The surface that this binder covered on ferrous iron transport protein A, from Archaeoglobi, ran along a beta strand and onto the neighbouring helices and loops. It offered a mixture of backbone groups, hydrophobic side chains and charges.

Here is the target sequence: MVTTLDSAEGKVKIMGIVGGKGFVRRLADMGLMPGKVVEVVSKGPPIVVRVMDSEIAIGRGIARKILVEVLNG

And here is the starting design, a minibinder of 74 residues: GPWEPDVVSVRRPDGSTVIVNATKRLIDDEGEKPIYVYQIVTKPGGTIDYIYDENEDPLNNPPPLPADDVPPPQ

Predicted structure:
């Protein structure tokens, strides 16, 4: 099921990001890019995701711009 | 956009909050609302990223501080 990050929990696969080039690039620099699997560790707000042993706090408005597929986990 | 000094609040594991120094940068203003990233220096050489739009006030929505990160004094 594809949804936005603000409605997800557990492991998710990033499917897409809605935003300008700077926003997309900044997220990609932090490992938040399409095809990557990350884990929602706190539903928030802010939503906290784990990416490669780091945690990133993401505001609800930003999380709505990140499309994910919820994995069975 | 340029990095500017600012402050954010974070939540300690004991449930208390603390205001710590941060830097913020505008990363997108093409949408309806500007988007900022806030970076917190947790220890010499370390940072944590917090990404909020202007409707999410980091002083009012403290993210949890990971147990092994100690913010510098204000």
């Amino acid at each position: 099921m594809v949804t936005t990050l603000d409605s997800a929990e557990g492991k998710v696969k990033i499917m897409g990001i809605v935003g300008g080039k700077g926003f997309v690039r900044r997220l990609a620099d932090m490992g938040l890019m399409p095809g990557k699997v990350v884990e929602v560790v706190s539903k928030g707000p802010p939503i906290v995701v784990r990416v490669m042993d780091s945690e990133i706090a993401i505001g609800r408005g930003i999380a709505r711009k990140i499309l994910v597929e919820v994995l069975n986990g | 956009g340029p990095w500017e000094p600012d402050v954010v609040s974070v939540r300690r594991p004991d449930g208390s909050t603390v205001i710590v120094n941060a830097t913020k940068r505008l990363i997108d203003d093409e949408g309806e609302k500007p988007i900022y990233v806030y970076q917190i220096v947790t220890k010499p050489g370390g940072t944590i990223d917090y990404i909020y739009d202007e409707n999410e006030d980091p002083l009012n929505n403290p993210p949890p501080l990971p147990a092994d990160d100690v913010p510098p004094p204000q």

Every structure and outcome I describe was computed, and none was checked by experiment.

In the starting model, Ile51 on the binder's fourth strand made backbone hydrogen bonds with target Ala57 and Gly59. The binder's second and third strands lay against the target's helices, and the loop after its fourth strand reached target Val48, Gly59 and Arg60. Each step edited the baseline, meaning the best binder so far, and was ranked against it.

In the first step, introducing Gln39Tyr and Asp49Gly decreased the predicted affinity. Binder Gln39, on the third strand, had only grazed target Arg26, while Asp49, on the fourth, had formed a salt bridge with that arginine and rested against target Met30. The variant could not be placed reliably. Glycine may have loosened the strand, but I could not separate the two edits.

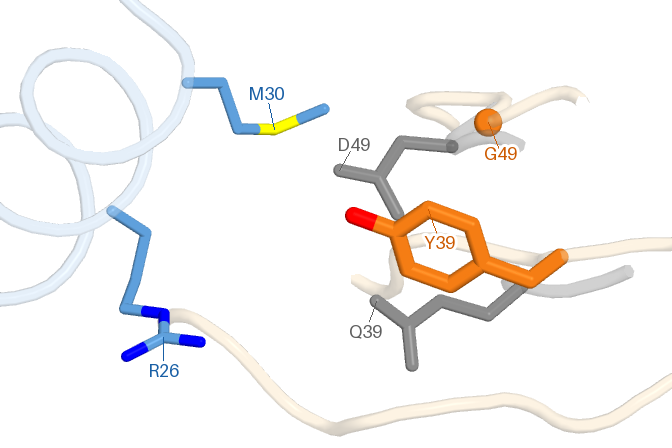
Asp49Gly and Gln39Tyr are shown with old side chains in gray, new ones in orange, and target Arg26 and Met30 in blue. The close-ups each come from a single predicted structure, whose polar contacts are dashed; the text goes by what most predictions agree on, which may be fewer bonds.

Tyr50Asn appeared detrimental to predicted binding. The tyrosine, on the binder's fourth strand, had leaned on target Ala57, and with asparagine the complex became uncertain. A small polar side chain probably covered that methyl group poorly, and asparagine is also less comfortable in a strand.

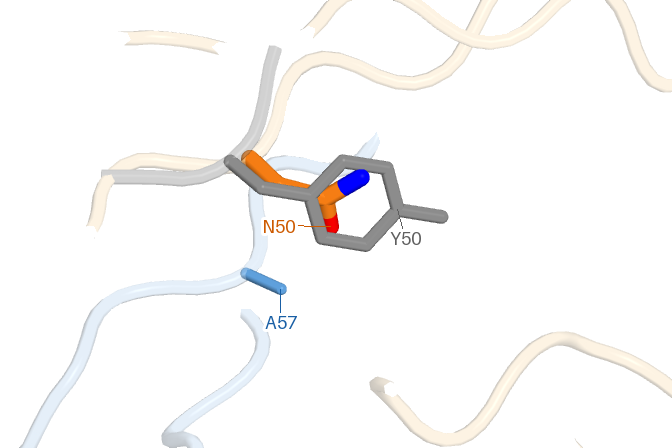
Tyr50Asn is shown beside target Ala57.

Scoring Ile51Lys suggested poorer binding in the model. Besides pairing with the target's backbone, the isoleucine had packed against target Ile62. No dependable arrangement emerged for lysine. It has the same backbone groups, so I suspected the cost of pushing a charge into hydrophobic surroundings.

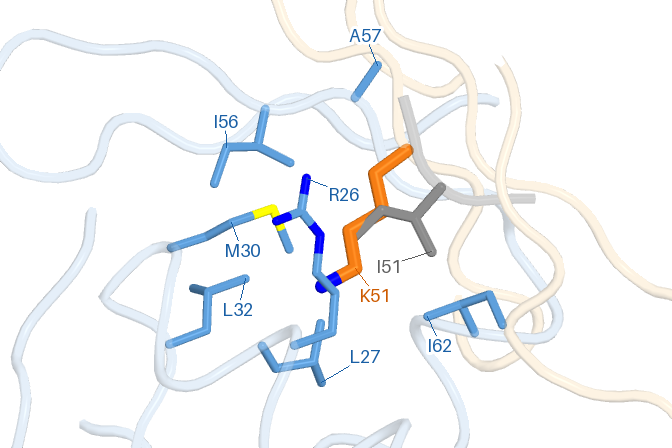
Ile51Lys is laid onto the earlier pose among target Arg26, Leu27, Met30, Leu32, Ile56, Ala57 and Ile62.

I'd call Tyr52Leu with Pro62Val a loser for predicted binding. Tyr52, on the binder's fourth strand, had brushed target Gly59 and Ile62, and Pro62, in the following loop, had brushed target Pro46. Such faint contacts did not explain the result, and the variant's position was too uncertain to help.

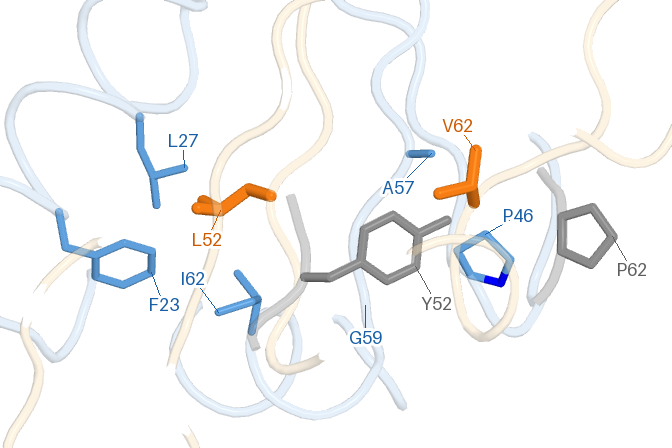
Tyr52Leu and Pro62Val are laid onto the earlier pose near target Phe23, Pro46, Gly59 and Ile62.

With Asp49Ile and Asn61Gly, binding was expected to decrease relative to the baseline. Isoleucine could not keep the aspartate's salt bridge to target Arg26, while binder Asn61, in the loop, had only skimmed target Pro45 and Pro46. With no trustworthy complex to inspect, either a poor fit of isoleucine or a floppier loop remained plausible.

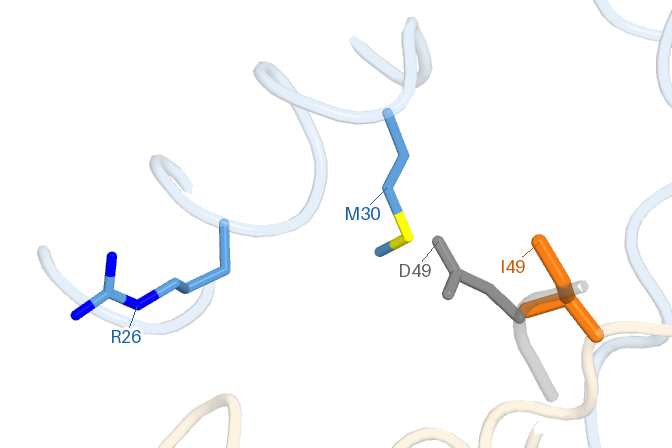
Asp49Ile is shown with target Arg26 and Met30.

Introducing Ile35Asp and Tyr52Phe lowered the computed affinity. Ile35, on the binder's third strand, had nestled against target Phe23 and Ile62, whereas the lightly engaged binder Tyr52 lost only a hydroxyl. The variant found no convincing placement. A carboxylate facing two hydrophobic residues seemed the likelier culprit, though this step did not isolate it. The starting design remained the baseline.

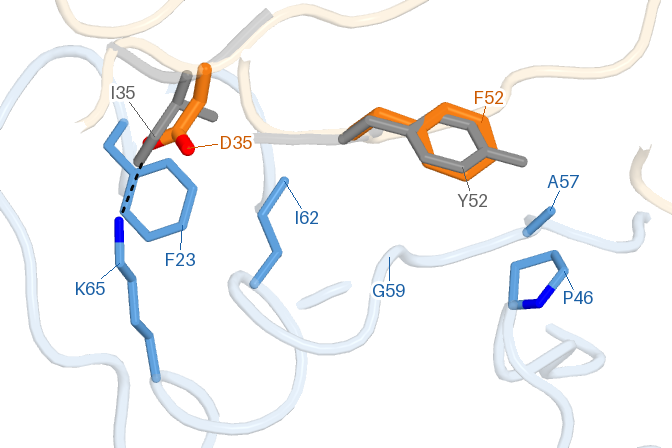
Ile35Asp and Tyr52Phe are shown near target Phe23, Pro46, Gly59 and Ile62.

Gly46Arg appeared beneficial to predicted binding and was carried forward. Neither residue at this fourth-strand position held a lasting contact with the target, and binder Asp49 even lost its salt bridge to target Arg26. The contacts therefore did not explain the gain, although replacing glycine may have steadied the strand.

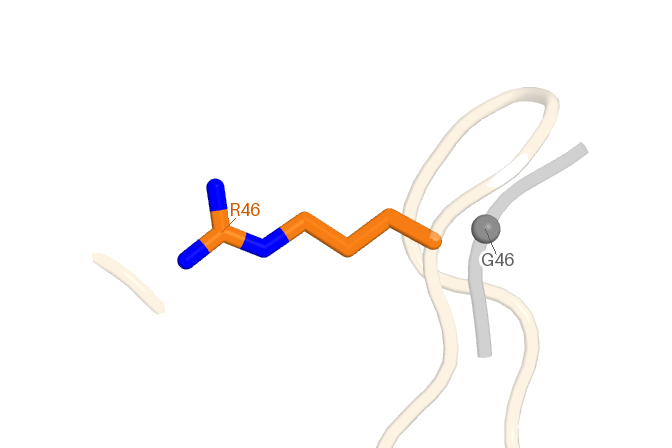
Gly46Arg is shown with the old binder laid onto the new pose and no target residue close enough to draw.

Scoring Val37Glu suggested better binding in the model, so it joined the baseline. Valine, on the binder's third strand, had made no consistent contact, but the longer, negative glutamate formed a salt bridge with target Arg26. Binder Asp28 also gained contacts with target Gly20 and Gly22, while some packing against target Pro46, Val48 and Ile58 fell away. I inferred that giving the arginine a partner outweighed those losses.

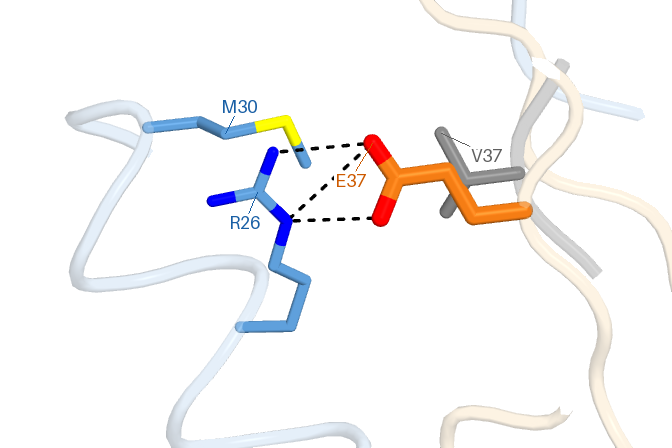
Val37Glu is shown with target Arg26 and Met30.

I'd call Tyr50Ile with Tyr52Phe a predicted winner, and both edits were kept. On the binder's fourth strand, position 50 still covered target Ala57, and position 52 still lay against target Pro46 and Gly59. Binder Pro64 also regained target Val48. Side chains without hydroxyls may have suited these nonpolar partners, and isoleucine favors strands, but neither edit could claim the credit alone.

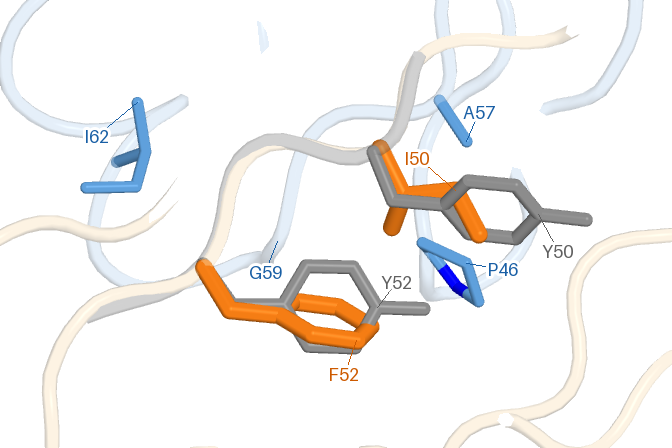
Tyr50Ile and Tyr52Phe are shown with target Pro46, Ala57, Gly59 and Ile62.

Once Glu37Val and Glu56Arg were made together, binding was expected to fall far below the baseline. Binder Glu37 had paired with target Arg26, and Glu56, in the binder's loop, had sat against target Gly59 while hydrogen bonding to the backbone of target Arg60 and Gly61. The variant gave no reliable complex, and losing either carboxylate could have contributed.

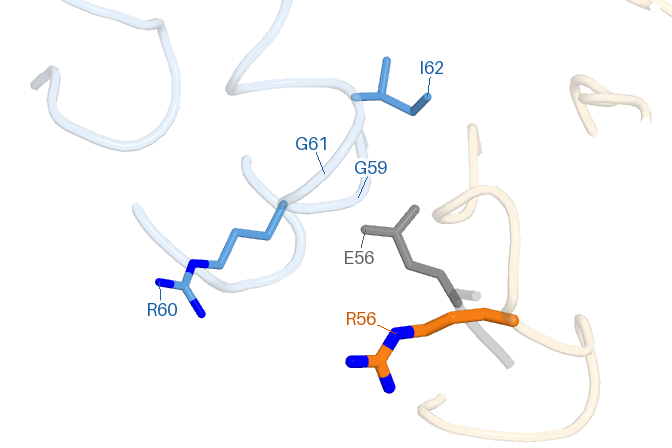
Glu56Arg is shown with target Gly59, Arg60, Gly61 and Ile62.

Introducing Glu56Tyr sharply decreased the predicted affinity. The tyrosine settled against target Pro46, the glutamate's hydrogen bonds vanished, and binder Phe52 lost target Pro46 and Gly59. Target Arg60 and Gly61 lay at the start of a helix, where free backbone NH groups typically welcome a negative charge. Glutamate probably capped that helix in a way tyrosine could not.

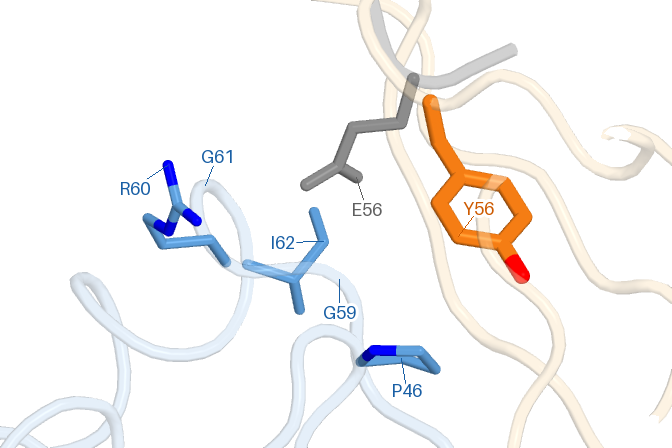
Glu56Tyr is shown with target Pro46 and Gly59 through Ile62.

Asp53Thr appeared harmful to modelled binding. Both side chains, on the binder's fourth strand, touched target Ile62, so the local contact offered no explanation. Farther away, binder Glu32 lost a salt bridge with target Lys65 and binder Asp28 lost its packing against target Gly22, which may have reflected a shift in how the binder sat.

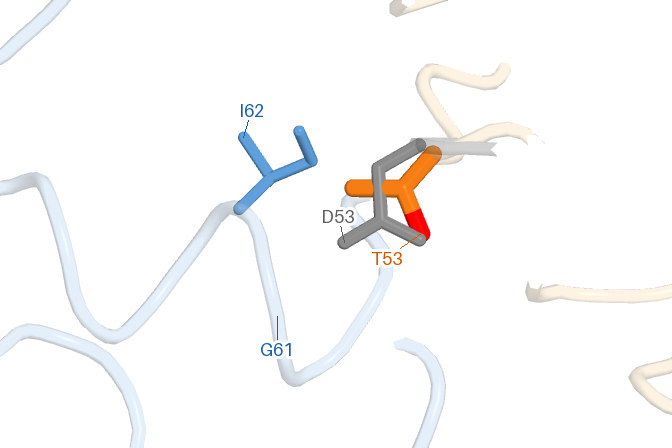
Asp53Thr is shown beside target Gly61 and Ile62.

Scoring Glu56Leu suggested much poorer binding in the model. Leucine kept no stable hold on the target, and binder Asp28 came away from target Gly22. A hydrocarbon side chain cannot accept hydrogen bonds, which supported the idea that the start of this helix needed the carboxylate.

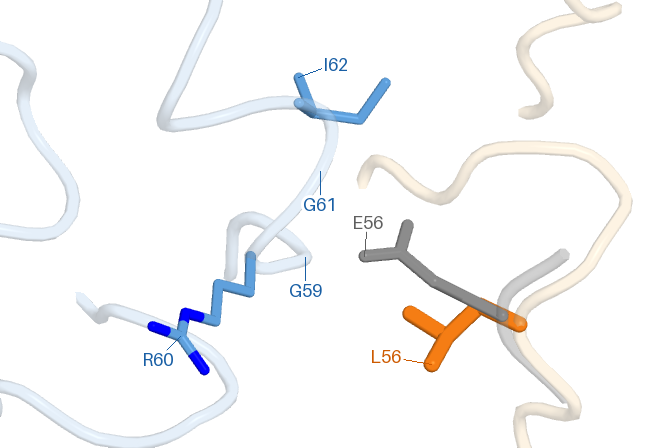
Glu56Leu is shown with target Gly59, Arg60, Gly61 and Ile62.

I'd call Asp49Pro a winner for predicted binding, and it entered the baseline. By then the aspartate had no salt bridge, only packing against target Met30 and a backbone hydrogen bond with target Ala57. Proline kept both and also reached target Ile56. Elsewhere, binder Asn61 met target Pro46, though binder Asp69 approached the like-charged target Glu55. Proline often disrupts strands, but its carbonyl can still accept a hydrogen bond, and here its ring probably added rigidity and nonpolar contact. The earlier glycine and isoleucine had come with other edits on a different baseline, so they were not clean comparisons.

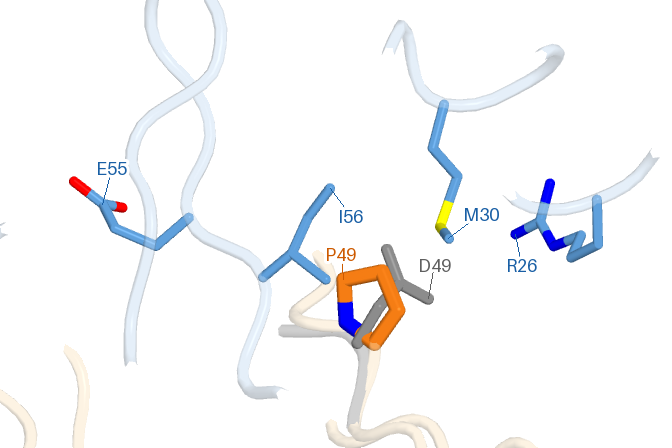
Asp49Pro is shown with target Arg26, Met30, Glu55 and Ile56.

With Ile50Leu, binding was expected to stay about level, and the baseline kept isoleucine. Leucine covered target Ala57 too, suggesting that either aliphatic shape would serve. Binder Arg46 lost a salt bridge it had by then formed with target Glu55, and the binder's loop lost some packing against target Pro46 and Val48, at no evident cost.

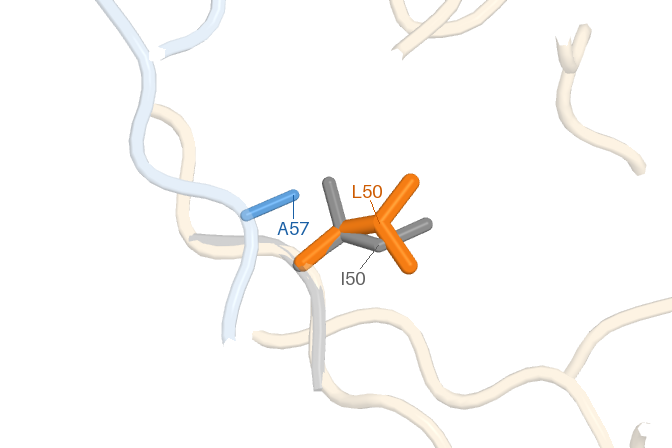
Ile50Leu is shown beside target Ala57.

Introducing Glu37Val on its own decreased the predicted affinity. Valine touched target Met30 but gave up the salt bridge to target Arg26, and binder Asp28 lost target Gly20 and Gly22. New packing elsewhere against target Phe23 and Ile62 did not compensate. This mirrored the earlier Val37Glu step and strengthened the case for an acid here.

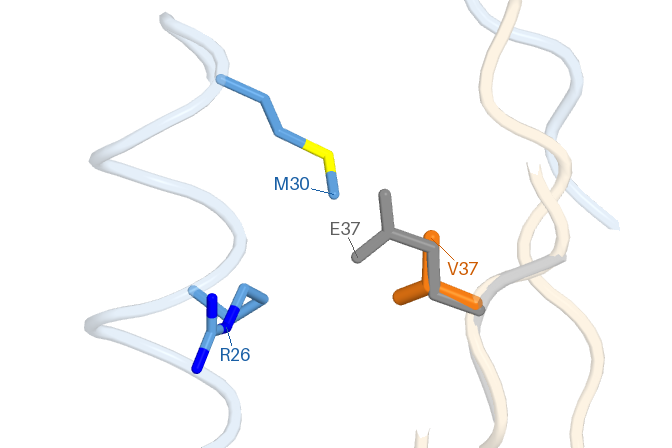
Glu37Val is shown with target Arg26 and Met30.

Thr47Ile with Pro63Val appeared beneficial to computed binding, and both were kept. On the binder's fourth strand, threonine had made no persistent contact, and isoleucine only grazed target Glu55. In the loop, proline had touched target Pro46 and Ala57, while valine retained just the alanine. These contacts did not account for the improvement, and neither edit was tested alone.

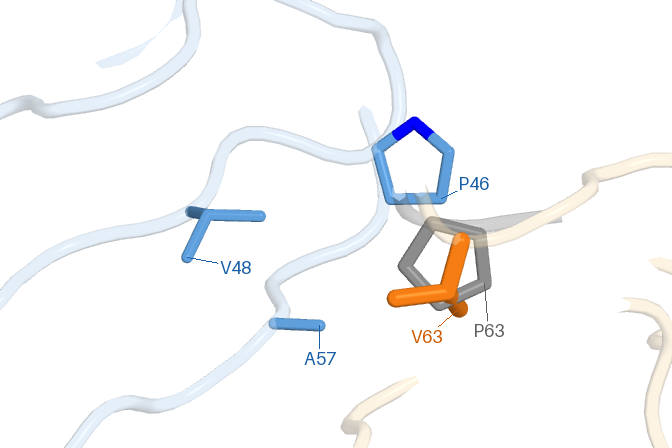
Pro63Val is shown with target Pro46, Val48 and Ala57.

That variant was the best of the series, ranking far above the start with a confidently predicted interface. It carried Val37Glu, Gly46Arg, Thr47Ile, Asp49Pro, Tyr50Ile, Tyr52Phe and Pro63Val.

Here is its sequence: GPWEPDVVSVRRPDGSTVIVNATKRLIDDEGEKPIYEYQIVTKPGRIIPIIFDENEDPLNNPVPLPADDVPPPQ

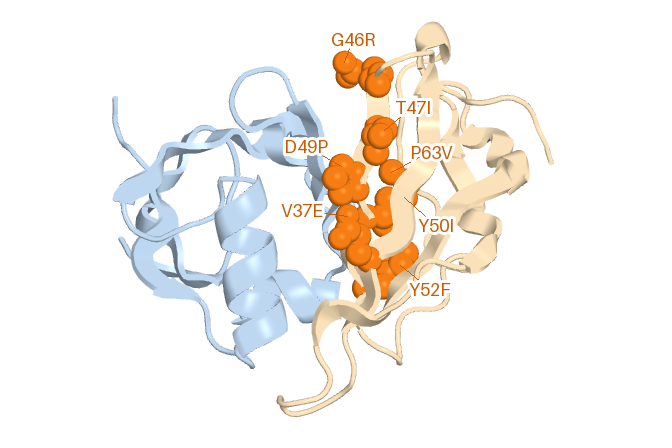
The whole final complex is shown with the target in pale blue, the binder in pale orange, and side chains that differ from the start as orange spheres.

So what did this target want from a binder? The predictions favored a strand whose backbone paired with target Ala57 and Gly59 and whose side chains were nonpolar: proline at binder position 49, isoleucine or leucine at 50, isoleucine at 51 and probably an aromatic ring at 52. Alongside it, binder Ile35 covered target Phe23 and Ile62, and binder Val63 and Pro64 covered target Ala57 and Val48.

Around that core, they favored well-placed acids, above all binder Glu56 at the backbone of target Arg60 and Gly61, and then binder Glu37 opposite target Arg26. Binder Asp28, Glu32 and Arg46 supplied further polar contacts in the best model. The clearest things to avoid were replacing Glu56 or Glu37, putting lysine at 51 or asparagine at 50, and trading Asp53 for threonine. With less certainty, because the edits came in pairs, the predictions also argued against a charge at binder position 35 and glycine in the pairing strand.